Side-chain changes in a minibinder against RsfS

The starting design is a helical minibinder of 83 residues, modelled against the ribosomal silencing factor RsfS from Pseudomonadota. Its second helix lies across strand and helix residues of the target, with the first and fourth helices adding flanking contacts.

Target sequence: MPPGEDGLYTLLMDNNALVQLIVDALDDVKGQDIRVYDTTDKTSAFERVIVVSGTSNRQTRALAISAARAVKTAGLPVHGIEGLETGEWVLVDCGSVIVHCMQPAVRDYYNLAELWGPTPMKRPAEPA

Starting binder: SEFRELVEEYKRAIEEAGRKGSPTAAIDLVLLAEQEALKNDDEPEAARELLDFVERFLEERAKRSERFARVLEELRRQRRALQ

Computed backbone of the complex, before any changes:
Amino acid sequence: MPPGEDGLYTLLMDNNALVQLIVDALDDVKGQDIRVYDTTDKTSAFERVIVVSGTSNRQTRALAISAARAVKTAGLPVHGIEGLETGEWVLVDCGSVIVHCMQPAVRDYYNLAELWGPTPMKRPAEPA
Amino acid sequence: SEFRELVEEYKRAIEEAGRKGSPTAAIDLVLLAEQEALKNDDEPEAARELLDFVERFLEERAKRSERFARVLEELRRQRRALQ
Repeated sequence: MPPGEDGLYTLLMDNNALVQLIVDALDDVKGQDIRVYDTTDKTSAFERVIVVSGTSNRQTRALAISAARAVKTAGLPVHGIEGLETGEWVLVDCGSVIVHCMQPAVRDYYNLAELWGPTPMKRPAEPA
Repeated sequence: SEFRELVEEYKRAIEEAGRKGSPTAAIDLVLLAEQEALKNDDEPEAARELLDFVERFLEERAKRSERFARVLEELRRQRRALQ
């Protein structure tokens, strides 16, 4: 795999590494039901979506803060955090990766898994 | 009807996300609303109303956001494919 083919290597971290960094931060705060979706075949607005659940407003906010802190500590920008006031649905905009921290009832109601769920291009041999 | 109630719920959710300064969250809601409208065969007028609302929301945001401009272009392409 040639280095730099998919873009400038000057970014220090690609999407897969950024996703793993965020997932680890969500695990540190005991995030529930972490799902990662590849969105590049559905939209050009971002490249990955991560959905995770917290059981309370407090935990949901803590998940978002942990993700944002991990990204900032790695030297990468966080473009915004939305929804901290209520803690029912908190979004962390990490540029090419969007993190949705949602209480389970909110997550079920908006059904982001159906929107971003597995594409036909996902291989059957790669379990969720 | 149940679908018309869903349309109003999406409109409220999208407007609230936009007021809170959450344009990225609004993008996901907009795409969910689009998917629901595209799946609905029974009430085409209500589906069109939702898609028109979504397009207007995106038009206002696209003037200051390349992210919203890309989403708007994609929505318009998908709507043309239905004609």

Every structure here, and every verdict on binding, comes from computation rather than measurement. Each mutant is built on the best design so far, called the working design, and compared with it.

L29A shortens a helix 2 leucine that rests on the target's Trp89 and Tyr110. This mutant is predicted to be less able to bind. It has no reliable pose, probably because alanine cannot fill the space against those rings.

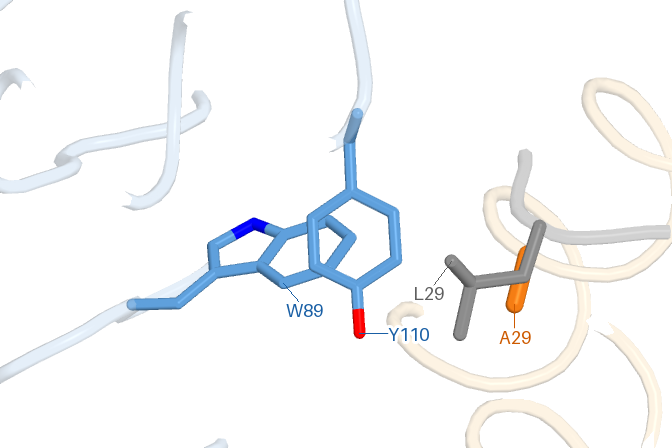
L29A beside target Trp89 and Tyr110, with the old side chain gray, the new one orange and target residues blue. The close-ups each come from a single predicted structure, whose polar contacts are dashed; the text counts only contacts that most of the models share.

T24R replaces a helix 2 threonine that touches target Leu91 and Ile98 and hydrogen-bonds to Asp93. Should this change be made, recognition is expected to deteriorate. The binder's placement becomes uncertain, and arginine may be too long for this site.

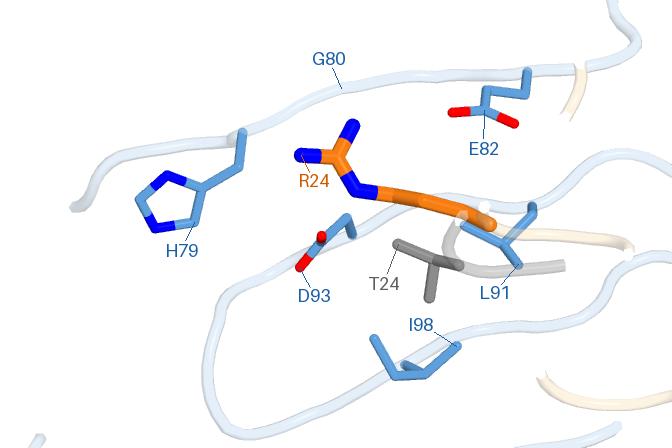
T24R with target Glu82, Leu91, Asp93 and Ile98.

L31F puts a ring on helix 2 where leucine meets target Leu115 and Trp116. With it, the binder is predicted to bind less avidly. No dependable complex emerges, suggesting that shape matters here as well as hydrophobicity.

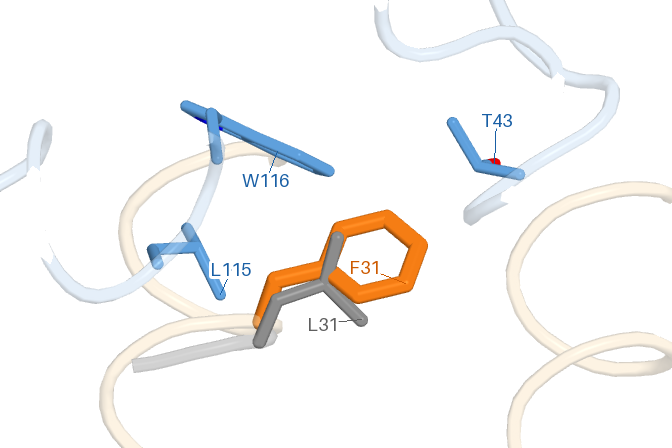
L31F near target Thr43, Leu115 and Trp116.

L32S removes the helix 2 leucine lying against target Tyr110, Leu112 and Leu115. In the calculations, the mutant underperforms the working design. Its pose is unresolved, and a small polar serine probably leaves this nonpolar patch uncovered.

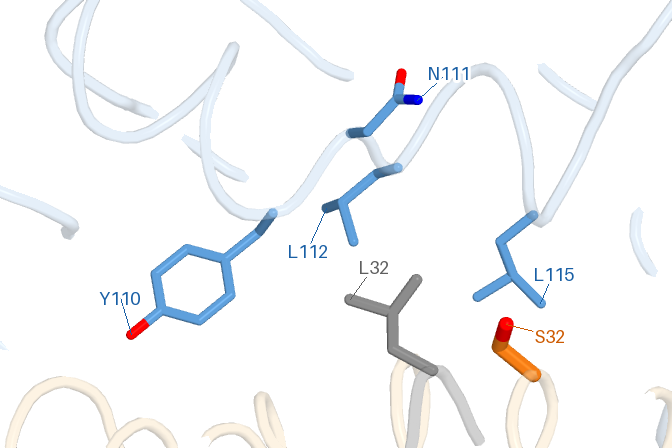
L32S facing target Tyr110, Leu112 and Leu115.

R67V alters a helix 4 arginine that forms a salt bridge with target Asp93, touches Ala45 and hydrogen-bonds to the backbone of Ala45 and Gly95. Predicted engagement is comparable to the working design's, and the change is not kept. The binder shifts, bringing its Val67 onto target Phe46, its Ala17 onto target Tyr110 and its Ala25 onto target Trp89. This packing may offset the lost polar bonds.

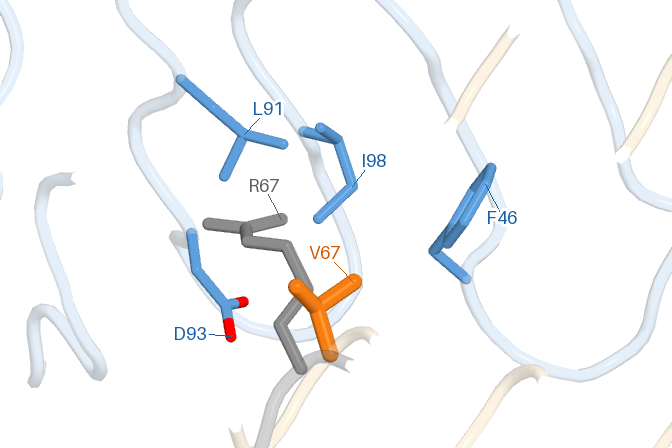
R67V near target Phe46 and Asp93, with the old binder laid onto the new pose.

R67H exchanges the same arginine for histidine. The computed result is a binder less able to hold the target. No pose can be trusted, and histidine may offer neither arginine's reach nor valine's compact nonpolar surface.

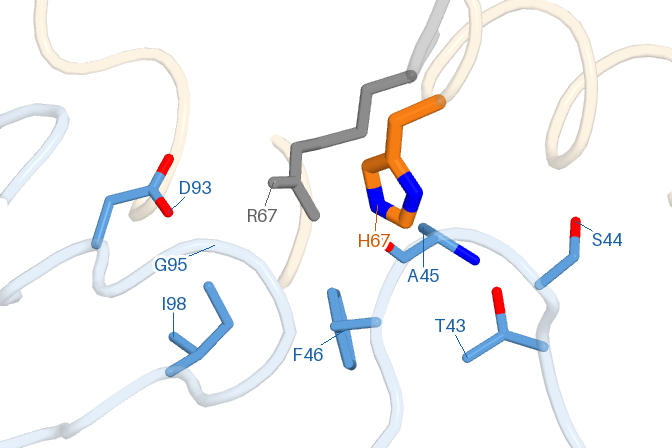
R67H laid onto the earlier pose, near target Ala45, Asp93 and Gly95.

L32P/V71L changes both the leucine on target Tyr110, Leu112 and Leu115 and a helix 4 valine that grazes target Thr43 and Ala45. If both are made, recognition is predicted to decline. The complex is poorly defined. Proline could disrupt helix 2, though the two changes cannot be judged separately.

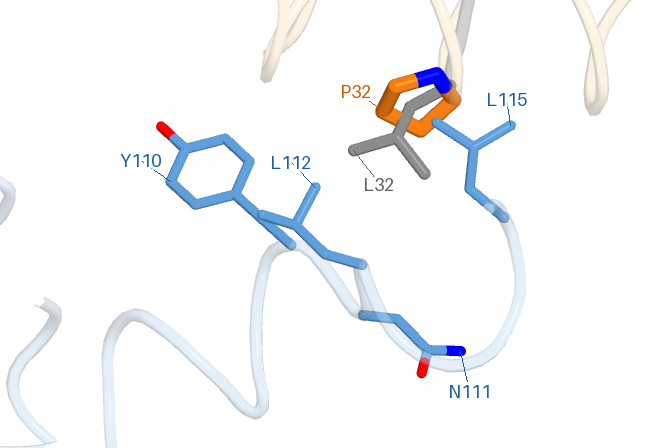
L32P laid onto the earlier pose, beside target Tyr110, Leu112 and Leu115.

K20Q neutralizes a helix 1 lysine that only brushes target Glu82. The binder is expected to bind much as before, so lysine stays. Glutamine skims target Glu88 and Tyr110, and binder Glu9 loses its hydrogen bond to target Tyr109. Position 20 seems to contribute little in this setting.

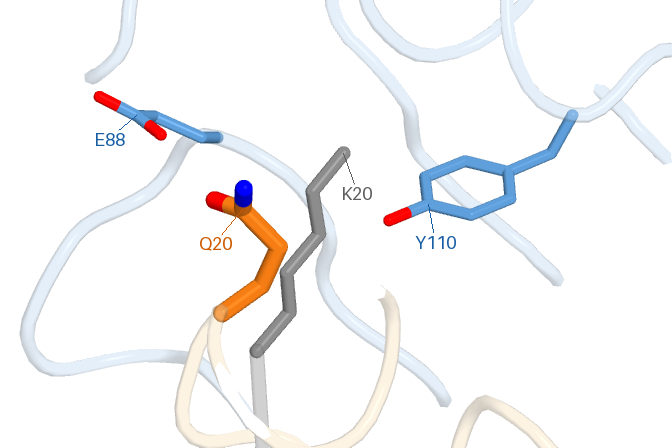
K20Q near target Glu88 and Tyr110, with the old binder laid onto the new pose.

G18L adds a side chain to a helix 1 glycine that has no lasting target contact. As modelled, it falls short of the working design. No clear pose results, and the interface contacts do not explain why.

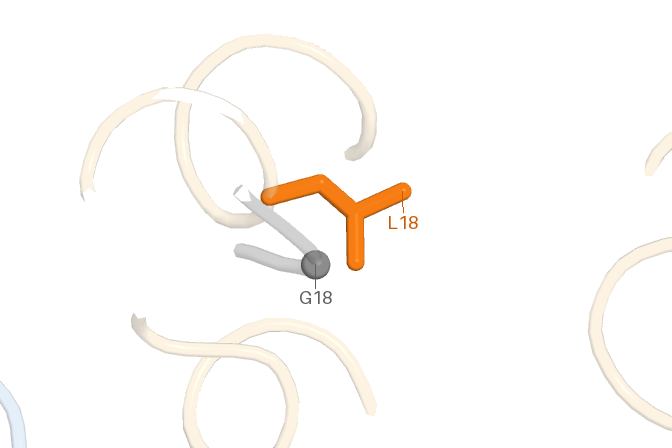
G18L laid onto the earlier pose, with no target residue close enough to draw.

K39R swaps the helix 2 lysine paired with target Glu114 for another positive residue. Predicted engagement is reduced. The binder has no settled placement, so charge alone appears insufficient here.

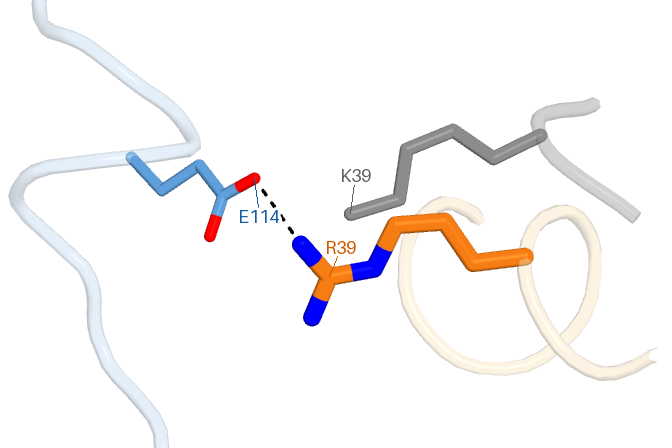
K39R beside target Glu114.

S22Y enlarges a serine in the loop before helix 2, which touches and hydrogen-bonds to target Glu82. The mutant is predicted to be far better able to bind, and it becomes the working design. Tyrosine lies against target Glu82 and Gly83. That glutamate now hydrogen-bonds with binder Thr24 and through backbone contacts with binder Thr24 and Ala25, while binder Asp28 loses its hold on target Trp116. The ring plausibly helps seat the start of helix 2, where a negative charge is a natural partner.

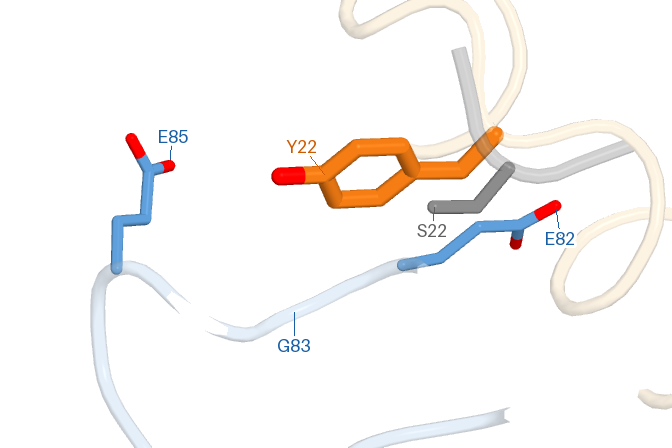
S22Y with target Glu82, Gly83 and Glu85.

K39R is now made alongside Tyr22, again replacing the lysine that bridges to target Glu114. Recognition is expected to deteriorate sharply. Arginine finds no steady partner and the binder shifts, its Tyr22 leaving target Glu82 and Gly83 for Glu88. The salt bridge may depend on lysine's particular geometry.

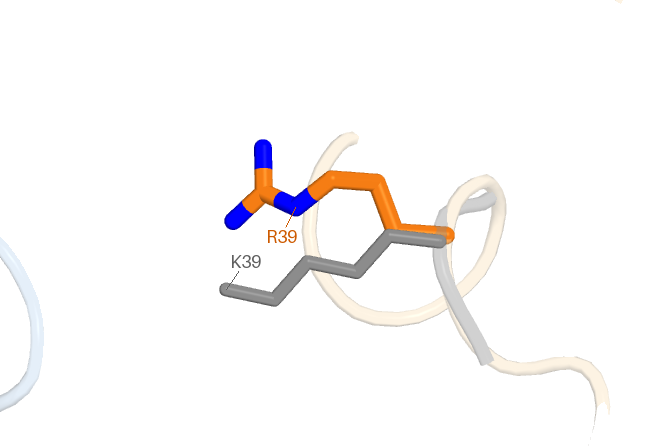
K39R with the old binder laid onto the new pose and no target residue close enough to draw.

L32R puts a charge in place of the leucine covering target Tyr110, Leu112 and Leu115. The modelled binder binds less avidly. Arginine keeps only the Leu115 contact, and binder Lys39 loses its bridge to target Glu114. As with serine, a polar side chain seems ill suited to this patch.

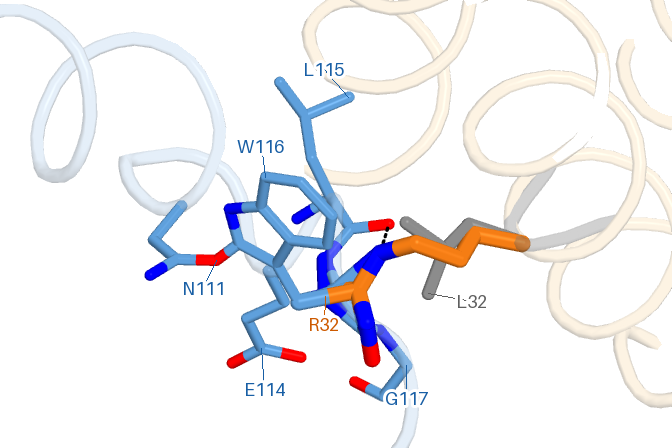
L32R near target Glu114 and Leu115, with the old binder laid onto the new pose.

L31E introduces an acid where leucine contacts target Leu115 and Trp116. It is computed to underperform the working design by a wide margin. The binder adopts a different pose, with the glutamate just reaching target Lys42, Thr43 and Ala45. The cost of burying a charge probably disfavors the original arrangement.

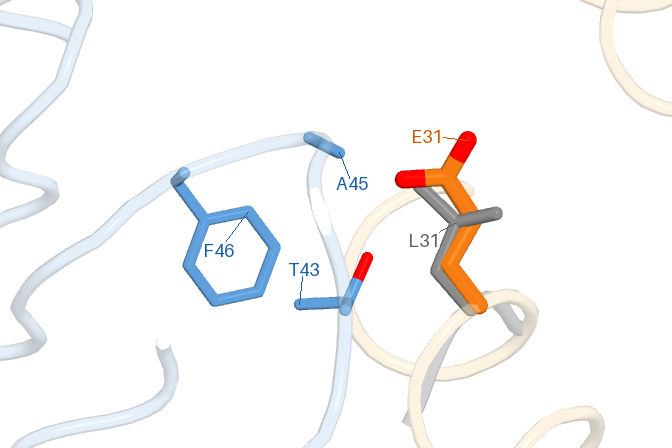
L31E near target Thr43, Ala45 and Phe46, with the old binder laid onto the new pose.

D28Y replaces a helix 2 aspartate that, in the working design, rests on target His100. Predicted engagement improves, and the change is carried forward. Tyrosine reaches target Trp89, His100, Leu112, Leu115 and Trp116. Binder Leu31 gains target Phe46 but loses Leu115, while binder Ala25 and Leu32 lose target Leu91 and Leu112, respectively. This largely nonpolar site may prefer an uncharged residue, even at some cost to neighboring contacts.

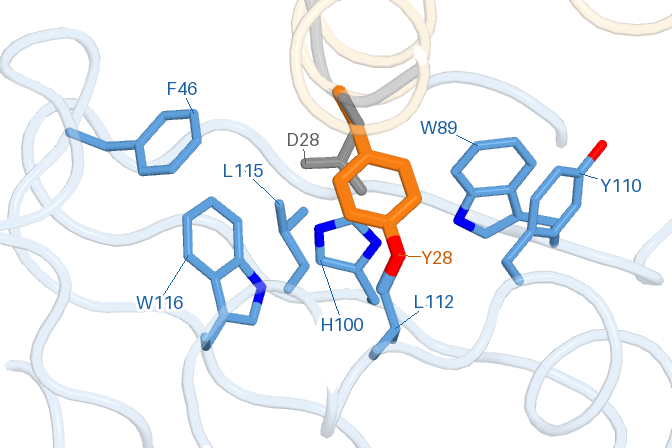
D28Y among target Trp89, His100, Leu112, Leu115 and Trp116.

R67L removes the arginine bonded to target Asp93 and the backbone of Ala45 and Gly95. The mutant is predicted to be far less able to bind. Leucine settles on target Phe46, Leu91 and Ile98, and the pose shifts, drawing binder Tyr22 away from target Glu82 and Glu85. New packing apparently fails to repay these losses. Valine is tolerated in the starting design, so the difference could lie in the side chain or in the surrounding changes.

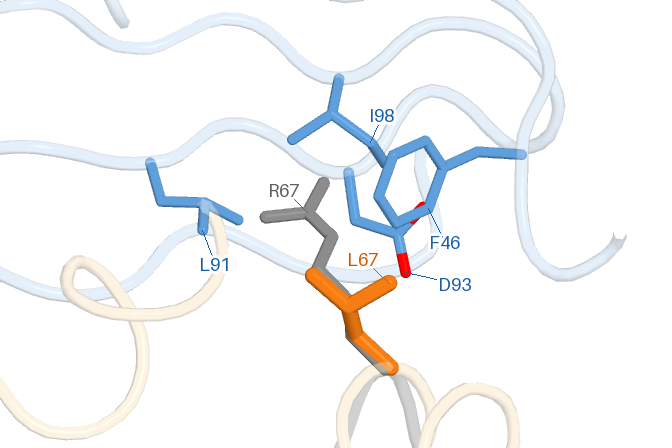
R67L near target Phe46, Leu91, Asp93 and Ile98, with the old binder laid onto the new pose.

L6R/Y28A replaces a helix 1 leucine with no persistent target contact and trims the tyrosine touching target Trp89, His100, Leu112, Leu115 and Trp116. With both changes, recognition is expected to improve greatly, and both are kept. Binder Arg6 only grazes target Tyr109, and binder Ala28 touches target Trp89. Binder Ala25 regains target Leu91, and binder Leu32 regains target Leu112. Alanine may let helix 2 sit closer while keeping the site uncharged, but neither change is tested alone, so neither can take the credit.

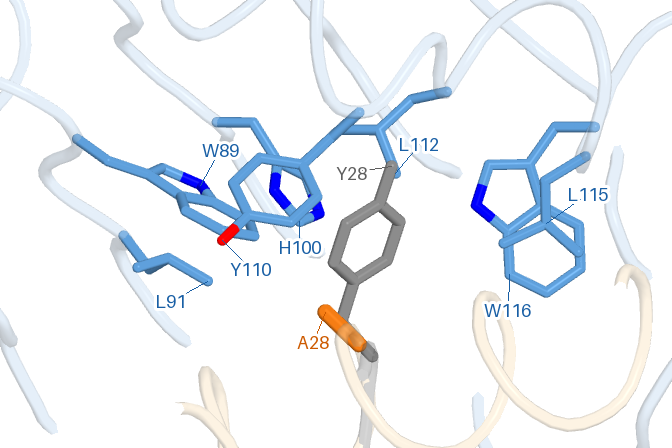
Y28A with target Trp89, Leu91, His100 and Leu112.

The best design overall carries L6R/S22Y/D28A relative to the start. It is predicted to bind far better than the starting design, with a confidently modelled interface.

Final binder: SEFRERVEEYKRAIEEAGRKGYPTAAIALVLLAEQEALKNDDEPEAARELLDFVERFLEERAKRSERFARVLEELRRQRRALQ

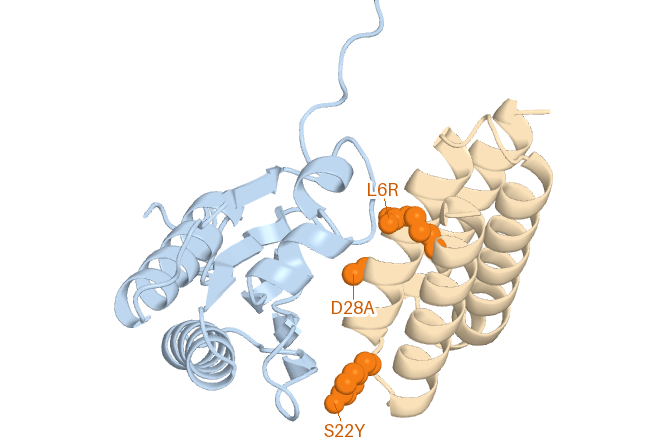
The whole final complex, with the target pale blue, the binder pale orange and the side chains changed by L6R/S22Y/D28A as orange spheres.

Against RsfS, the predictions favor a binder whose helix 2 presents leucines at 29, 31 and 32 to the nonpolar surface around target Trp89, Tyr110, Leu112, Leu115 and Trp116. Binder position 28 fares better uncharged, with alanine, accompanied by Arg6, in the best design. Near target Glu82, the preferred binder residues are tyrosine at 22 and a compact threonine at 24. On the flanks, the predictions favor binder Lys39 against target Glu114 and binder Arg67 against target Asp93. They argue against shrinking, charging or enlarging the central leucines in the ways tried, and against leucine at 18, arginine at 24 or 39, and histidine or leucine at 67.